# An antibody Fv against a LuxR-type helix-turn-helix protein

The target was an HTH luxR-type domain-containing protein from Ignavibacteriota, possibly just one domain of it. The starting antibody Fv addressed a largely helical stretch near its N-terminus.

Target: MLKRITSLSFSLSKSIIKYFRRKKYGRISPQQELSDLEKKILEEISVGKSYHTIADELSITSDDVQKHIRIIYEKLQKKEK

Starting design: VH: EVKLLESGPGLVQPSQTLSLTCTVSGFSLTDLGVSWVRQPPGKGLEWIAAIYNDGNTDYNSALKSRLSINRDTSKSQVFLKMNSLQTEDTAIYFCTRLLLLGQLDYWGPGTMVTVSS VL: DIQMTQSPPSLSASLGDKVTITCQASQDIDGFLAWYQQKPGKAPRQLIRYSSFSALGTPSRFSGSGSGRDFSFSISNVASEDIASYYCLQVYDGLTFGAGTKLEIK

Modelled complex:
């Protein structure tokens, strides 16, 4: 259950930091654009909230949070190809 | 209950290699990482190294050439090695639990390492 | 490499005072900064994460603010249990602690 998300923690941390840098300097491509839900989840994990807390606040399951984090990670990685 | 505990030699000589172990309980090393932070007597905190849940590592650039961090997930242990010790490496060495975005939430009590001839 | 300039290096306060500690980053780190308290002889404890969000169990009299390069940490209504050293930590690129601020009660 948690293994997919925890196995991406190093890369996810780096990708989140890169995303905020690119966003601040207006360098987000259309393919990297996050949905409103994805932006909310990214903001919540950026302030250190647990996935369980995020799930409760958004009225979704912890599995749904994990799926969205995976989608966010994949969108953030597209430019590095 | 989350716990981290450092163990090490206490006293080592200059030019030798330091070997430290962090034993963790209350979480799995496959779920969360561990970081090492040191503090020379009377001085501030200095980040040393991290090993993430996926086995990726990161090091303080000033120390990187002398450092190696490894783990044994089945024993819940993280290992730090530091080569070519000098007297300025004298410090309390802490291990701490590493969360997403570099957060260090639980800390061990630290172990004192003295480098002296 | 990101440098963190923390000031002041030491502070002396009376009980009930409000004190403020600052950290300045050598580059824009957005809000990727945390604050730690270390009481004498103890391991550090995280108080604030992502510049202004309280960690679990942080008393409300501790607060943080700032973004970009300039960050502040405040203790309102200083109490004797607040005798400690305080450190900022940037987590934007690697990890870098500030030099620390030692708080004493006069």
């Amino acid at each position: 259950m948690l293994k997919r998300i925890t196995s991406l923690s190093f890369s996810l941390s780096k990708s989140i930091i890169k995303y905020f840098r690119r966003k601040k300097y207006g360098r987000i491509s259309p393919q990297q654009e996050l949905s409103d839900l994805e932006k909310k989840i990214l903001e919540e994990i950026s302030v250190g909230k647990s996935y369980h807390t995020i799930a409760d606040e958004l009225s979704i399951t912890s599995d749904d949070v994990q799926k969205h984090i995976r989608i966010i990670y994949e969108k953030l990685q597209k430019k590095e190809k | 209950e989350v716990k981290l505990l450092e163990s090490g030699p206490g006293l080592v000589q200059p030019s030798q290699t330091l070997s430290l172990t962090c034993t963790v309980s209350g979480f799995s090393l496959t779920d969360l990482g561990v970081s090492w932070v040191r503090q020379p007597p009377g001085k501030g905190l200095e980040w040393i190294a991290a090993i993430y849940n996926d086995g990726n590592t990161d090091y303080n650039s000033a120390l990187k050439s002398r450092l190696s961090i490894n783990r044994d997930t089945s024993k819940s242990q993280v290992f730090l090695k530091m080569n070519s010790l000098q007297t300025e490496d004298t410090a309390i060495y802490f291990c701490t639990r590493l969360l997403l975005l570099g957060q260090l939430d639980y800390w061990g009590p630290g172990t004192m390492v003295t480098v002296s001839s | 490499d990101i440098q963190m300039t923390q000031s002041p290096p030491s502070l002396s306060a009376s009980l009930g005072d409000k004190v403020t500690i600052t950290c300045q980053a050598s580059q824009d780190i957005d809000g990727f900064l945390a604050w730690y308290q270390q009481k004498p002889g103890k391991a550090p404890r995280q108080l604030i994460r992502y510049s202004s969000f309280s960690a679990l169990g942080t008393p409300s009299r501790f607060s943080g603010s700032g973004s970009g390069r300039d960050f502040s940490f405040s203790i309102s209504n200083v109490a004797s249990e607040d005798i400690a050293s305080y450190y900022c930590l940037q987590v934007y690129d690697g990890l870098t602690f500030g030099a620390g601020t030692k708080l004493e009660i006069k």

Numbering is sequential along each chain. All structures and outcomes were computed, and none was measured. Each round modified the best design so far, called the reference.

## The heavy-chain loops and the N-terminal helix

Round 1 combined heavy-chain Tyr52Val + Leu100Ser with light-chain Phe32Leu. Tyr52 had rested on target Phe10, Leu100 on Ser9 and Leu12, and Phe32 on Ile17 and Phe20. Under this variant, interaction was predicted to be disfavoured. No reliable pose emerged, perhaps because every substitution removed nonpolar surface.

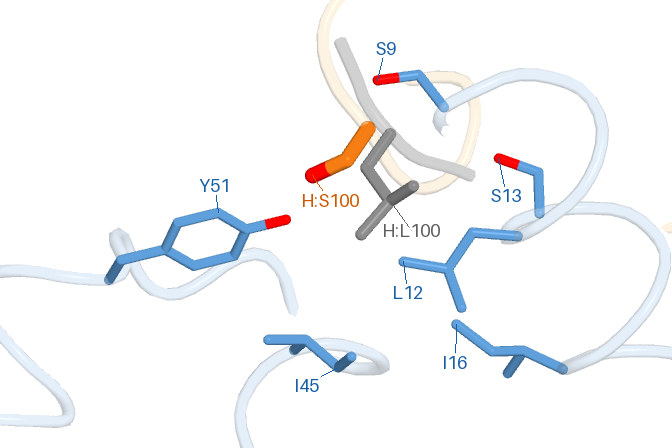
Heavy-chain Leu100Ser laid onto the earlier pose near target Ser9, Leu12 and Ile45, with the old side chain gray, the new one orange and target residues blue. The close-ups each come from a single predicted structure, whose polar contacts are dashed; the text follows the consensus of the predictions, so the two can differ.

Round 2 tried heavy-chain Tyr52His + Asp54Gly in CDR-H2, where the original residues touched target Phe10 and Ser7, respectively. The variant showed a loss in predicted affinity and could not be placed with confidence. A smaller, more polar ring and a more flexible loop may both have contributed.

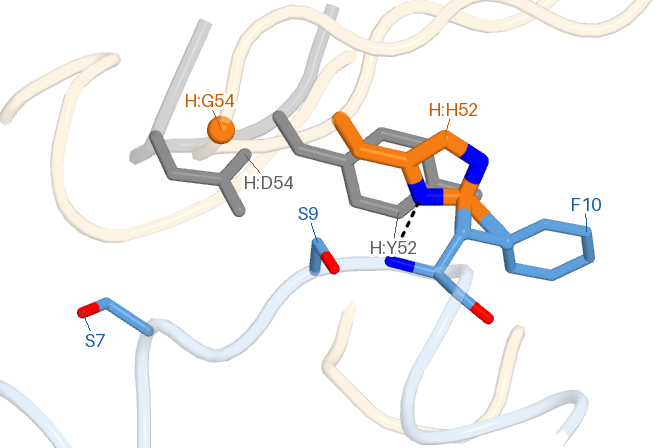
Heavy-chain Tyr52His + Asp54Gly with target Ser7, Ser9 and Phe10.

Round 3 paired heavy-chain Gly102Phe with light-chain Asp28Trp. Gly102, in CDR-H3, had no consistent contact, while Asp28, in CDR-L1, formed a salt bridge with target Lys24. When these were introduced, predicted binding improved, and the variant became the reference. The pose shifted, with Phe102 lying against target Ser13, Lys14 and Ile17, and Trp28 against Lys24. Added aromatic packing plausibly outweighed the lost salt bridge, since lysine offers a hydrocarbon stem as well as a charge.

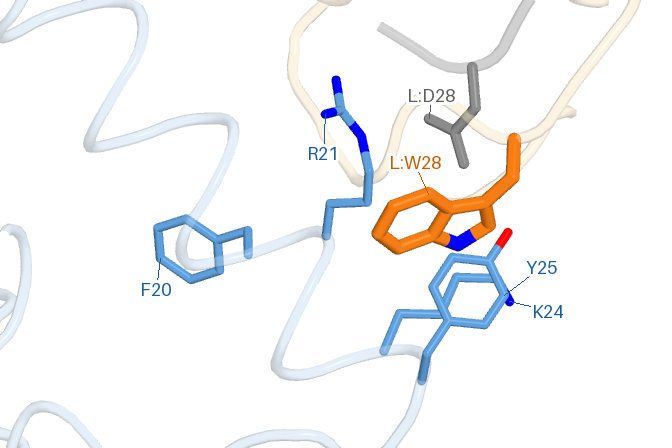
Light-chain Asp28Trp with target Phe20, Arg21, Lys24 and Tyr25.

Round 4 joined heavy-chain Phe102Asp to light-chain Arg49Tyr. Phe102 covered target Ser13, Lys14 and Ile17, while Arg49, a framework residue, touched Val47 and hydrogen-bonded to the Ser46 backbone. Interaction was predicted to be strongly disfavoured, and the pose was uncertain. Aspartate probably suited the Ile17 surface poorly despite the nearby lysine, and tyrosine may have missed the backbone bond.

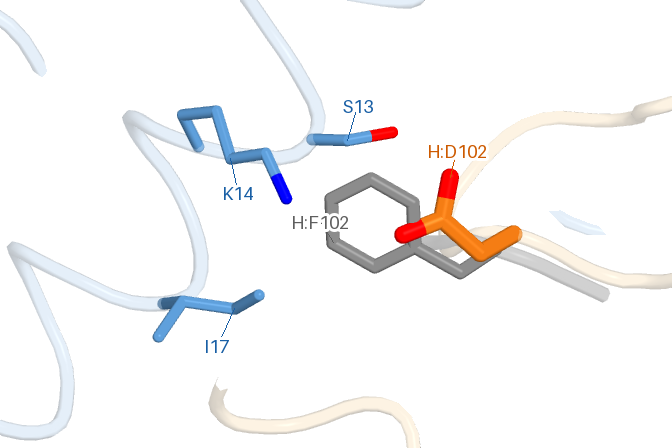
Heavy-chain Phe102Asp with target Ser13, Lys14 and Ile17.

Round 5 made heavy-chain Asn53Pro + Asn56Ser. By then Asn53 only grazed target Ser7 through Phe10, while Asn56 packed against Phe10. The variant gained predicted affinity and was carried forward. Pro53 settled against target Ser7, and Ser56 kept only faint contact with Phe10. Heavy-chain Phe102 reached target Phe10, heavy-chain Leu101 replaced Leu100 against target Ser46, and light-chain Arg49 bonded to the target's Gly48 backbone. Proline may have stiffened CDR-H2 in a useful shape, though its effect was not isolated.

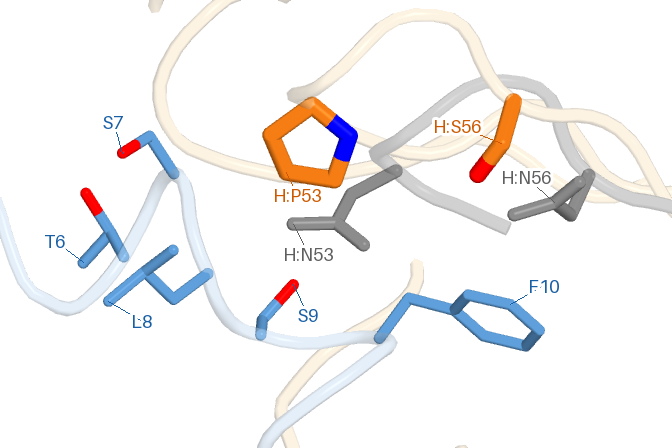
Heavy-chain Asn53Pro + Asn56Ser with target Thr6 through Phe10.

## CDR-H3 and the light-chain aromatics

Round 6 combined heavy-chain Leu100Lys with light-chain Phe32Trp + Tyr50Lys. Leu100 sat among target Ser9, Leu12, Ser13 and Ile45, Phe32 against Ile17 and Phe20, and Tyr50 against Ser46 and Val47. With these in the reference, predicted binding declined sharply. Both lysines made only glancing contact, suggesting that charge was a poor replacement for nonpolar packing. Trp32 additionally reached target Ile16 and Ser46, but heavy-chain Leu101 lost target Ile17 and light-chain Trp28 lost target Arg21.

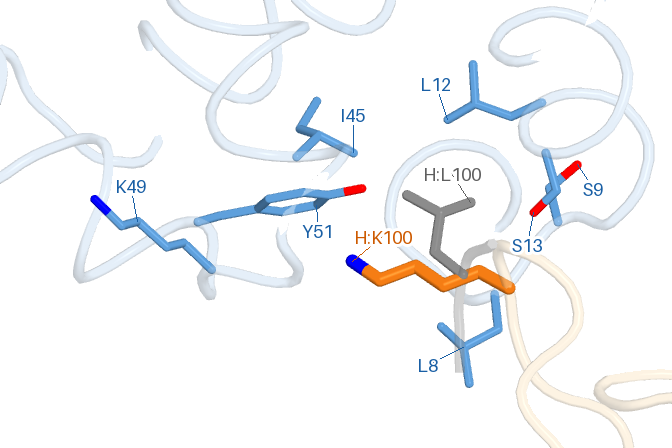
Heavy-chain Leu100Lys with target residues including Leu12, Ser13, Ile45 and Lys49.

Round 7 paired heavy-chain Leu100Ser with light-chain Trp28Gln. Leu100 occupied the target's Leu12 and Ile45 patch, and Trp28 by now spanned Phe20, Arg21 and Lys24. Under this variant, interaction was expected to be heavily disfavoured. No dependable pose was found, consistent with smaller polar side chains leaving both patches uncovered.

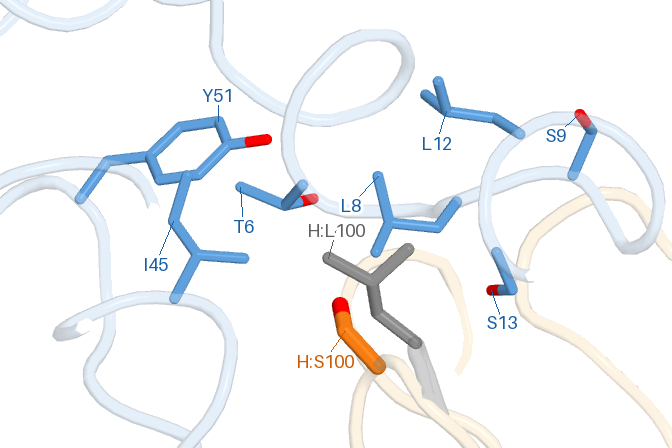
Heavy-chain Leu100Ser with target residues including Ser9, Leu12, Ser13 and Ile45.

Round 8 tried light-chain Phe53Val + Tyr92His. Phe53, in CDR-L2, touched target Val47, while Tyr92, in CDR-L3, packed against Ile17 and hydrogen-bonded to Arg21. The result was a large loss in predicted affinity. Both replacements kept their packing partners, but the Arg21 bond disappeared, perhaps beyond histidine's reach. Heavy-chain Leu100, Leu101 and Phe102 also lost target Ser13, Ile17 and Lys14, respectively, suggesting that CDR-H3 sat less snugly.

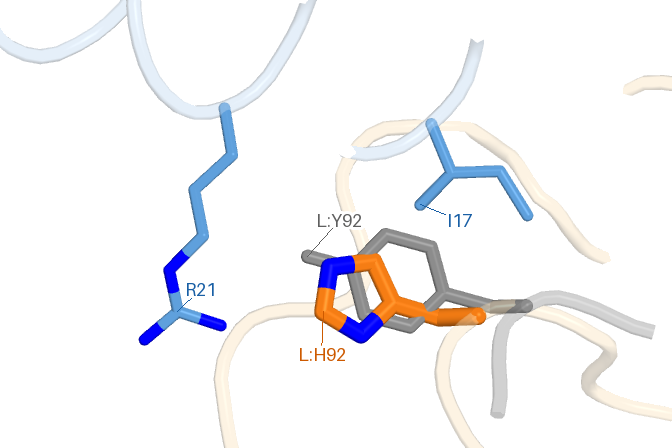
Light-chain Tyr92His with target Ile17 and Arg21.

Round 9 joined heavy-chain Tyr52Met to light-chain Tyr92Glu, replacing the tyrosine on target Phe10 and the one spanning Ile17 and Arg21. When these were introduced, modelled binding fell steeply. Met52 still touched Phe10, and Glu92 kept Ile17 while forming a salt bridge with Arg21. However, the pose moved and light-chain Trp28 lost target Arg21. The charge pair apparently could not compensate for giving up the rings.

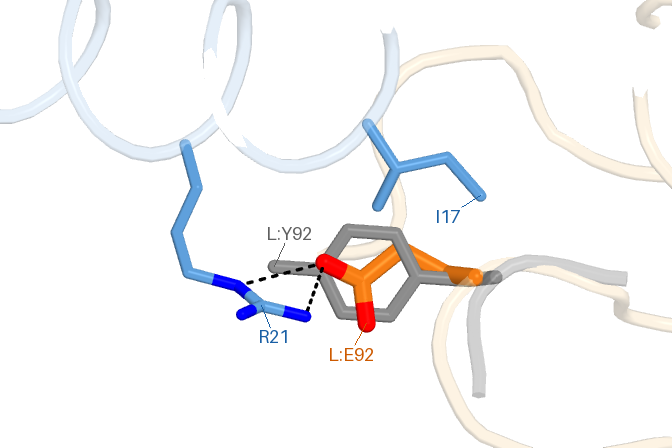
Light-chain Tyr92Glu with target Ile17 and Arg21.

## The rim and centre of the interface

Round 10 paired heavy-chain Thr30Gln with light-chain Phe53Ile. Thr30, in CDR-H1, brushed target Ser7, and Phe53 lay against Val47. Interaction was predicted to be disfavoured. Gln30 only skimmed target Thr6 and Ser7, Ile53 retained Val47, and heavy-chain Asp58 gained contact with target Phe10. These contacts did not explain the decline, although Val47 may be better covered by a ring than by isoleucine or valine.

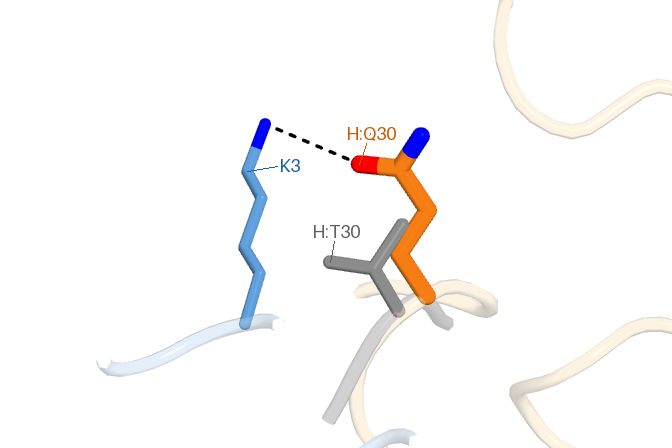
Heavy-chain Thr30Gln with target Lys3.

Round 11 enlarged the residues on the target's Leu12/Ile45 and Ile17/Phe20 patches with heavy-chain Leu100Phe and light-chain Phe32Trp, respectively. The variant suffered a large loss in computed affinity. Both rings kept the old contacts and added target Ile16, with Trp32 also reaching Ser46. As in round 6, which shared Phe32Trp, heavy-chain Leu101 lost target Ile17 and light-chain Trp28 lost target Arg21. Heavy-chain Asp31 also lost a salt bridge to target Arg4. The extra bulk may have displaced neighbouring side chains.

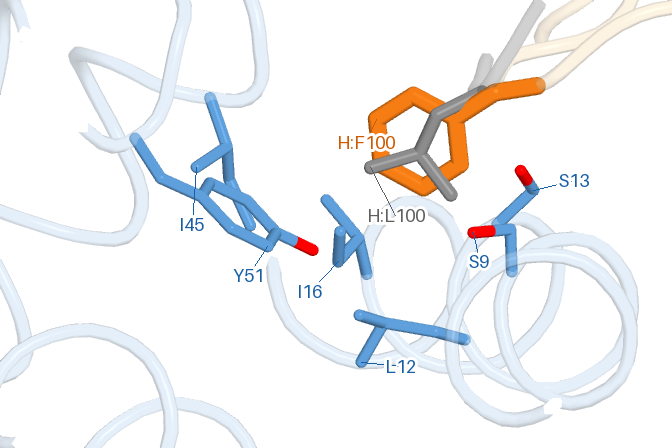
Heavy-chain Leu100Phe with target residues including Leu12, Ile16 and Ile45.

Round 12 made heavy-chain Tyr52Gln + Phe102Tyr. Both original rings touched target Phe10, and Phe102 also covered Ser13, Lys14 and Ile17. With this pair introduced, predicted binding declined markedly. Gln52 stayed on Phe10, but Tyr102 kept only Ser13 and Ile17. Light-chain Arg49 lost its bond to target Gly48, and light-chain Tyr50 lost target Val47. Reduced aromatic cover of Phe10 was a plausible cause, which a new salt bridge from heavy-chain Asp58 to target Lys14 did not offset.

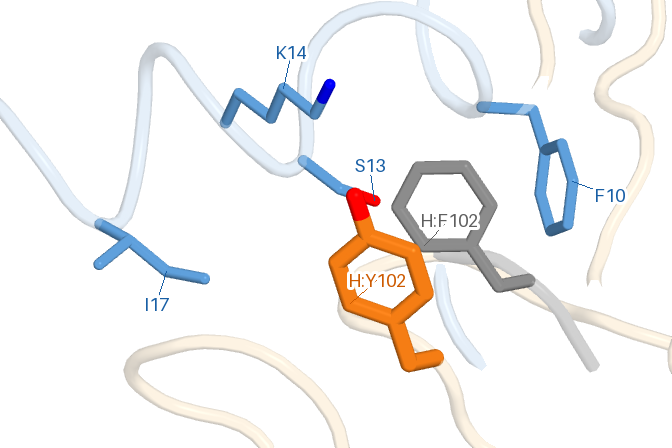
Heavy-chain Phe102Tyr with target Phe10, Ser13, Lys14 and Ile17.

Round 13 combined heavy-chain Leu32Tyr + Ser56Asn with light-chain Ser54Leu. Ser56 lightly touched target Phe10, and the other positions had no regular contact. Under this variant, interaction was predicted to be favoured, and it became the reference. The restored Asn56 again packed against Phe10, while Tyr32 and Leu54 remained without steady contacts. Better cover of Phe10 was the simplest explanation, though indirect effects on loop shape were possible.

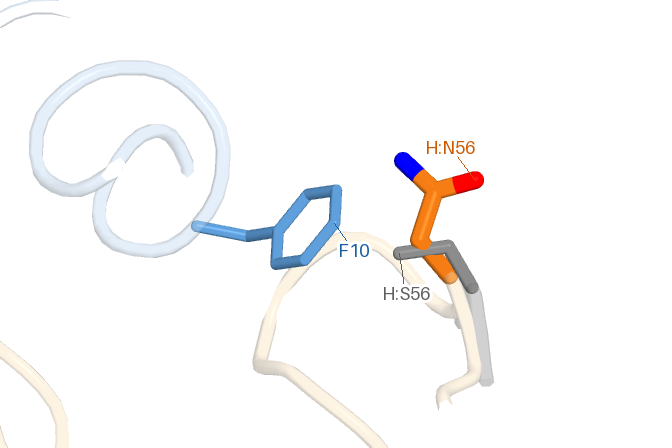
Heavy-chain Ser56Asn with target Phe10.

## CDR-H3 and the target's Ile45 to Gly48 segment

Round 14 tried heavy-chain Leu101Tyr + Phe102Asn. Leu101 packed against target Ser13, Ile16, Ile17 and Ser46, with its backbone hydrogen-bonded to Ser13, while Phe102 stretched from Phe10 to Ile17. Predicted affinity dropped sharply, and no trustworthy pose remained. Tyrosine may have crowded the leucine's space while asparagine left nonpolar surface bare.

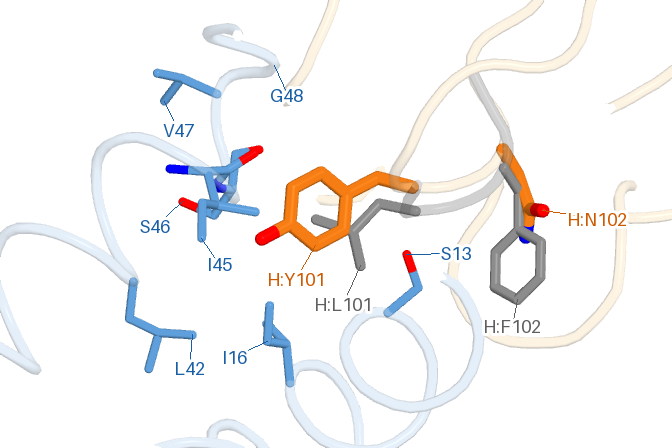
Heavy-chain Leu101Tyr + Phe102Asn with target residues including Ser13, Ile16 and Ile45 through Gly48.

Round 15 paired heavy-chain Tyr52Thr with light-chain Arg49His. Tyr52 rested on target Phe10, while Arg49 lay along Val47 and Gly48 and bonded to the Gly48 backbone. When these entered the reference, modelled binding weakened greatly. Thr52 still touched Phe10, but His49 merely grazed Ser46 and Val47, probably lacking arginine's reach. Heavy-chain Asp31 lost its hydrogen bond to target Thr6, and heavy-chain Leu101 lost target Ile17.

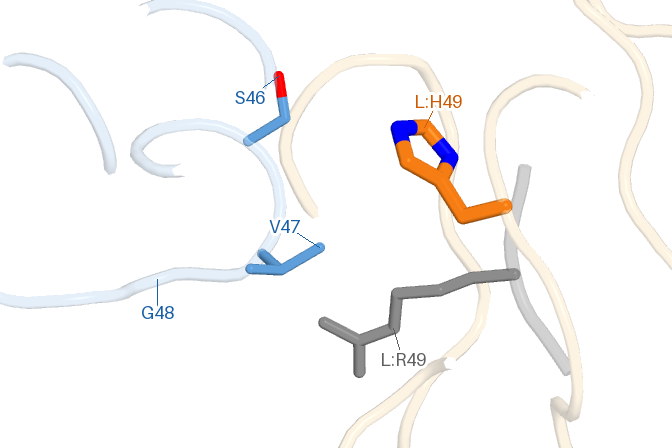
Light-chain Arg49His with target Ser46, Val47 and Gly48.

Round 16 made light-chain Arg49Ile + Tyr50Leu + Val91Glu. Arg49 and Tyr50 together covered target Ser46 through Gly48, and Val91 brushed Ile17. Interaction was predicted to be strongly disfavoured, with no well-defined pose. Isoleucine's side chain cannot donate a hydrogen bond, and the lost ring or the charge near Ile17 may have added to the cost.

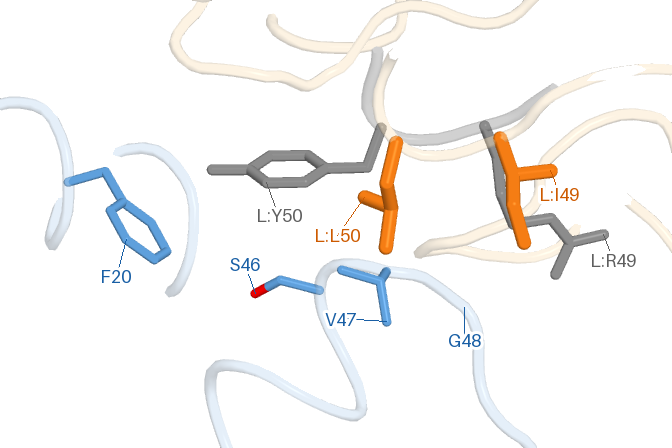
Light-chain Arg49Ile + Tyr50Leu laid onto the earlier pose, with target Phe20, Ser46, Val47 and Gly48.

Round 17 joined heavy-chain Leu100Asn to light-chain Asp30Tyr. Leu100 filled the target's Leu12 and Ile45 patch, and Asp30 touched Phe20. The variant showed a large loss in predicted affinity and could not be reliably positioned. Asparagine is close to leucine in size, so its polarity was a likely problem, although Tyr30 could also have contributed.

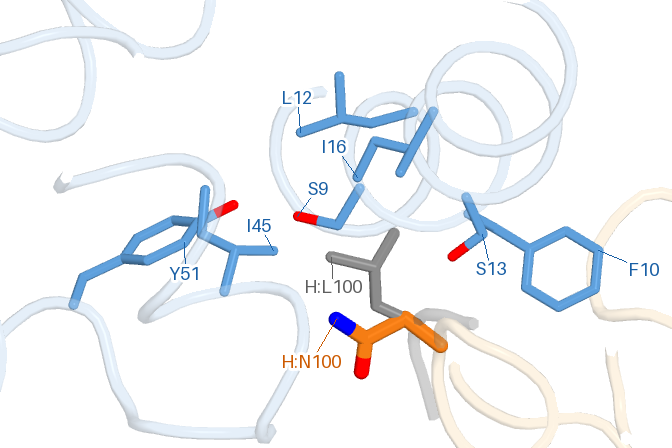
Heavy-chain Leu100Asn with target residues including Ser9, Leu12, Ser13 and Ile45.

## What the target wanted from a binder

The best design came from round 13 and carried heavy-chain Leu32Tyr + Asn53Pro + Gly102Phe and light-chain Asp28Trp + Ser54Leu. Its predicted binding was far better than the start's, with moderate confidence in the interface.

Final design: VH: EVKLLESGPGLVQPSQTLSLTCTVSGFSLTDYGVSWVRQPPGKGLEWIAAIYPDGNTDYNSALKSRLSINRDTSKSQVFLKMNSLQTEDTAIYFCTRLLLLFQLDYWGPGTMVTVSS VL: DIQMTQSPPSLSASLGDKVTITCQASQWIDGFLAWYQQKPGKAPRQLIRYSSFLALGTPSRFSGSGSGRDFSFSISNVASEDIASYYCLQVYDGLTFGAGTKLEIK

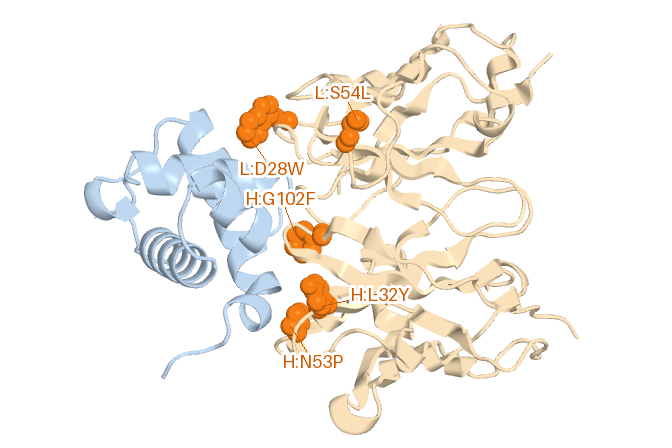
The final complex, with the target pale blue, the binder pale orange and side chains differing from the start as orange spheres.

Because substitutions were always grouped, preferences at single positions remained inferences. The predictions favoured a nonpolar CDR-H3, with heavy-chain Leu100 on target Leu12 and Ile45, Leu101 on Ile16 and Ile17, and Phe102 between Phe10 and Ile17. In CDR-H2, they favoured heavy-chain Tyr52 and Asn56 against target Phe10, with Pro53 beside Ser7.

On the light chain, they favoured aromatic cover from Trp28, Phe32 and Tyr92 over the target's Ile17, Phe20, Arg21 and Lys24, and from Tyr50 and Phe53 over Val47. Light-chain Arg49 supplied a long hydrogen-bond donor for the target's Gly48 backbone.

The predictions argued against polar or bulkier replacements for the CDR-H3 leucines, against tryptophan at light-chain position 32, and against trading interface rings for smaller or charged side chains. Although the target's helix was rich in lysine and arginine, new salt bridges did not rescue variants that lost packing elsewhere.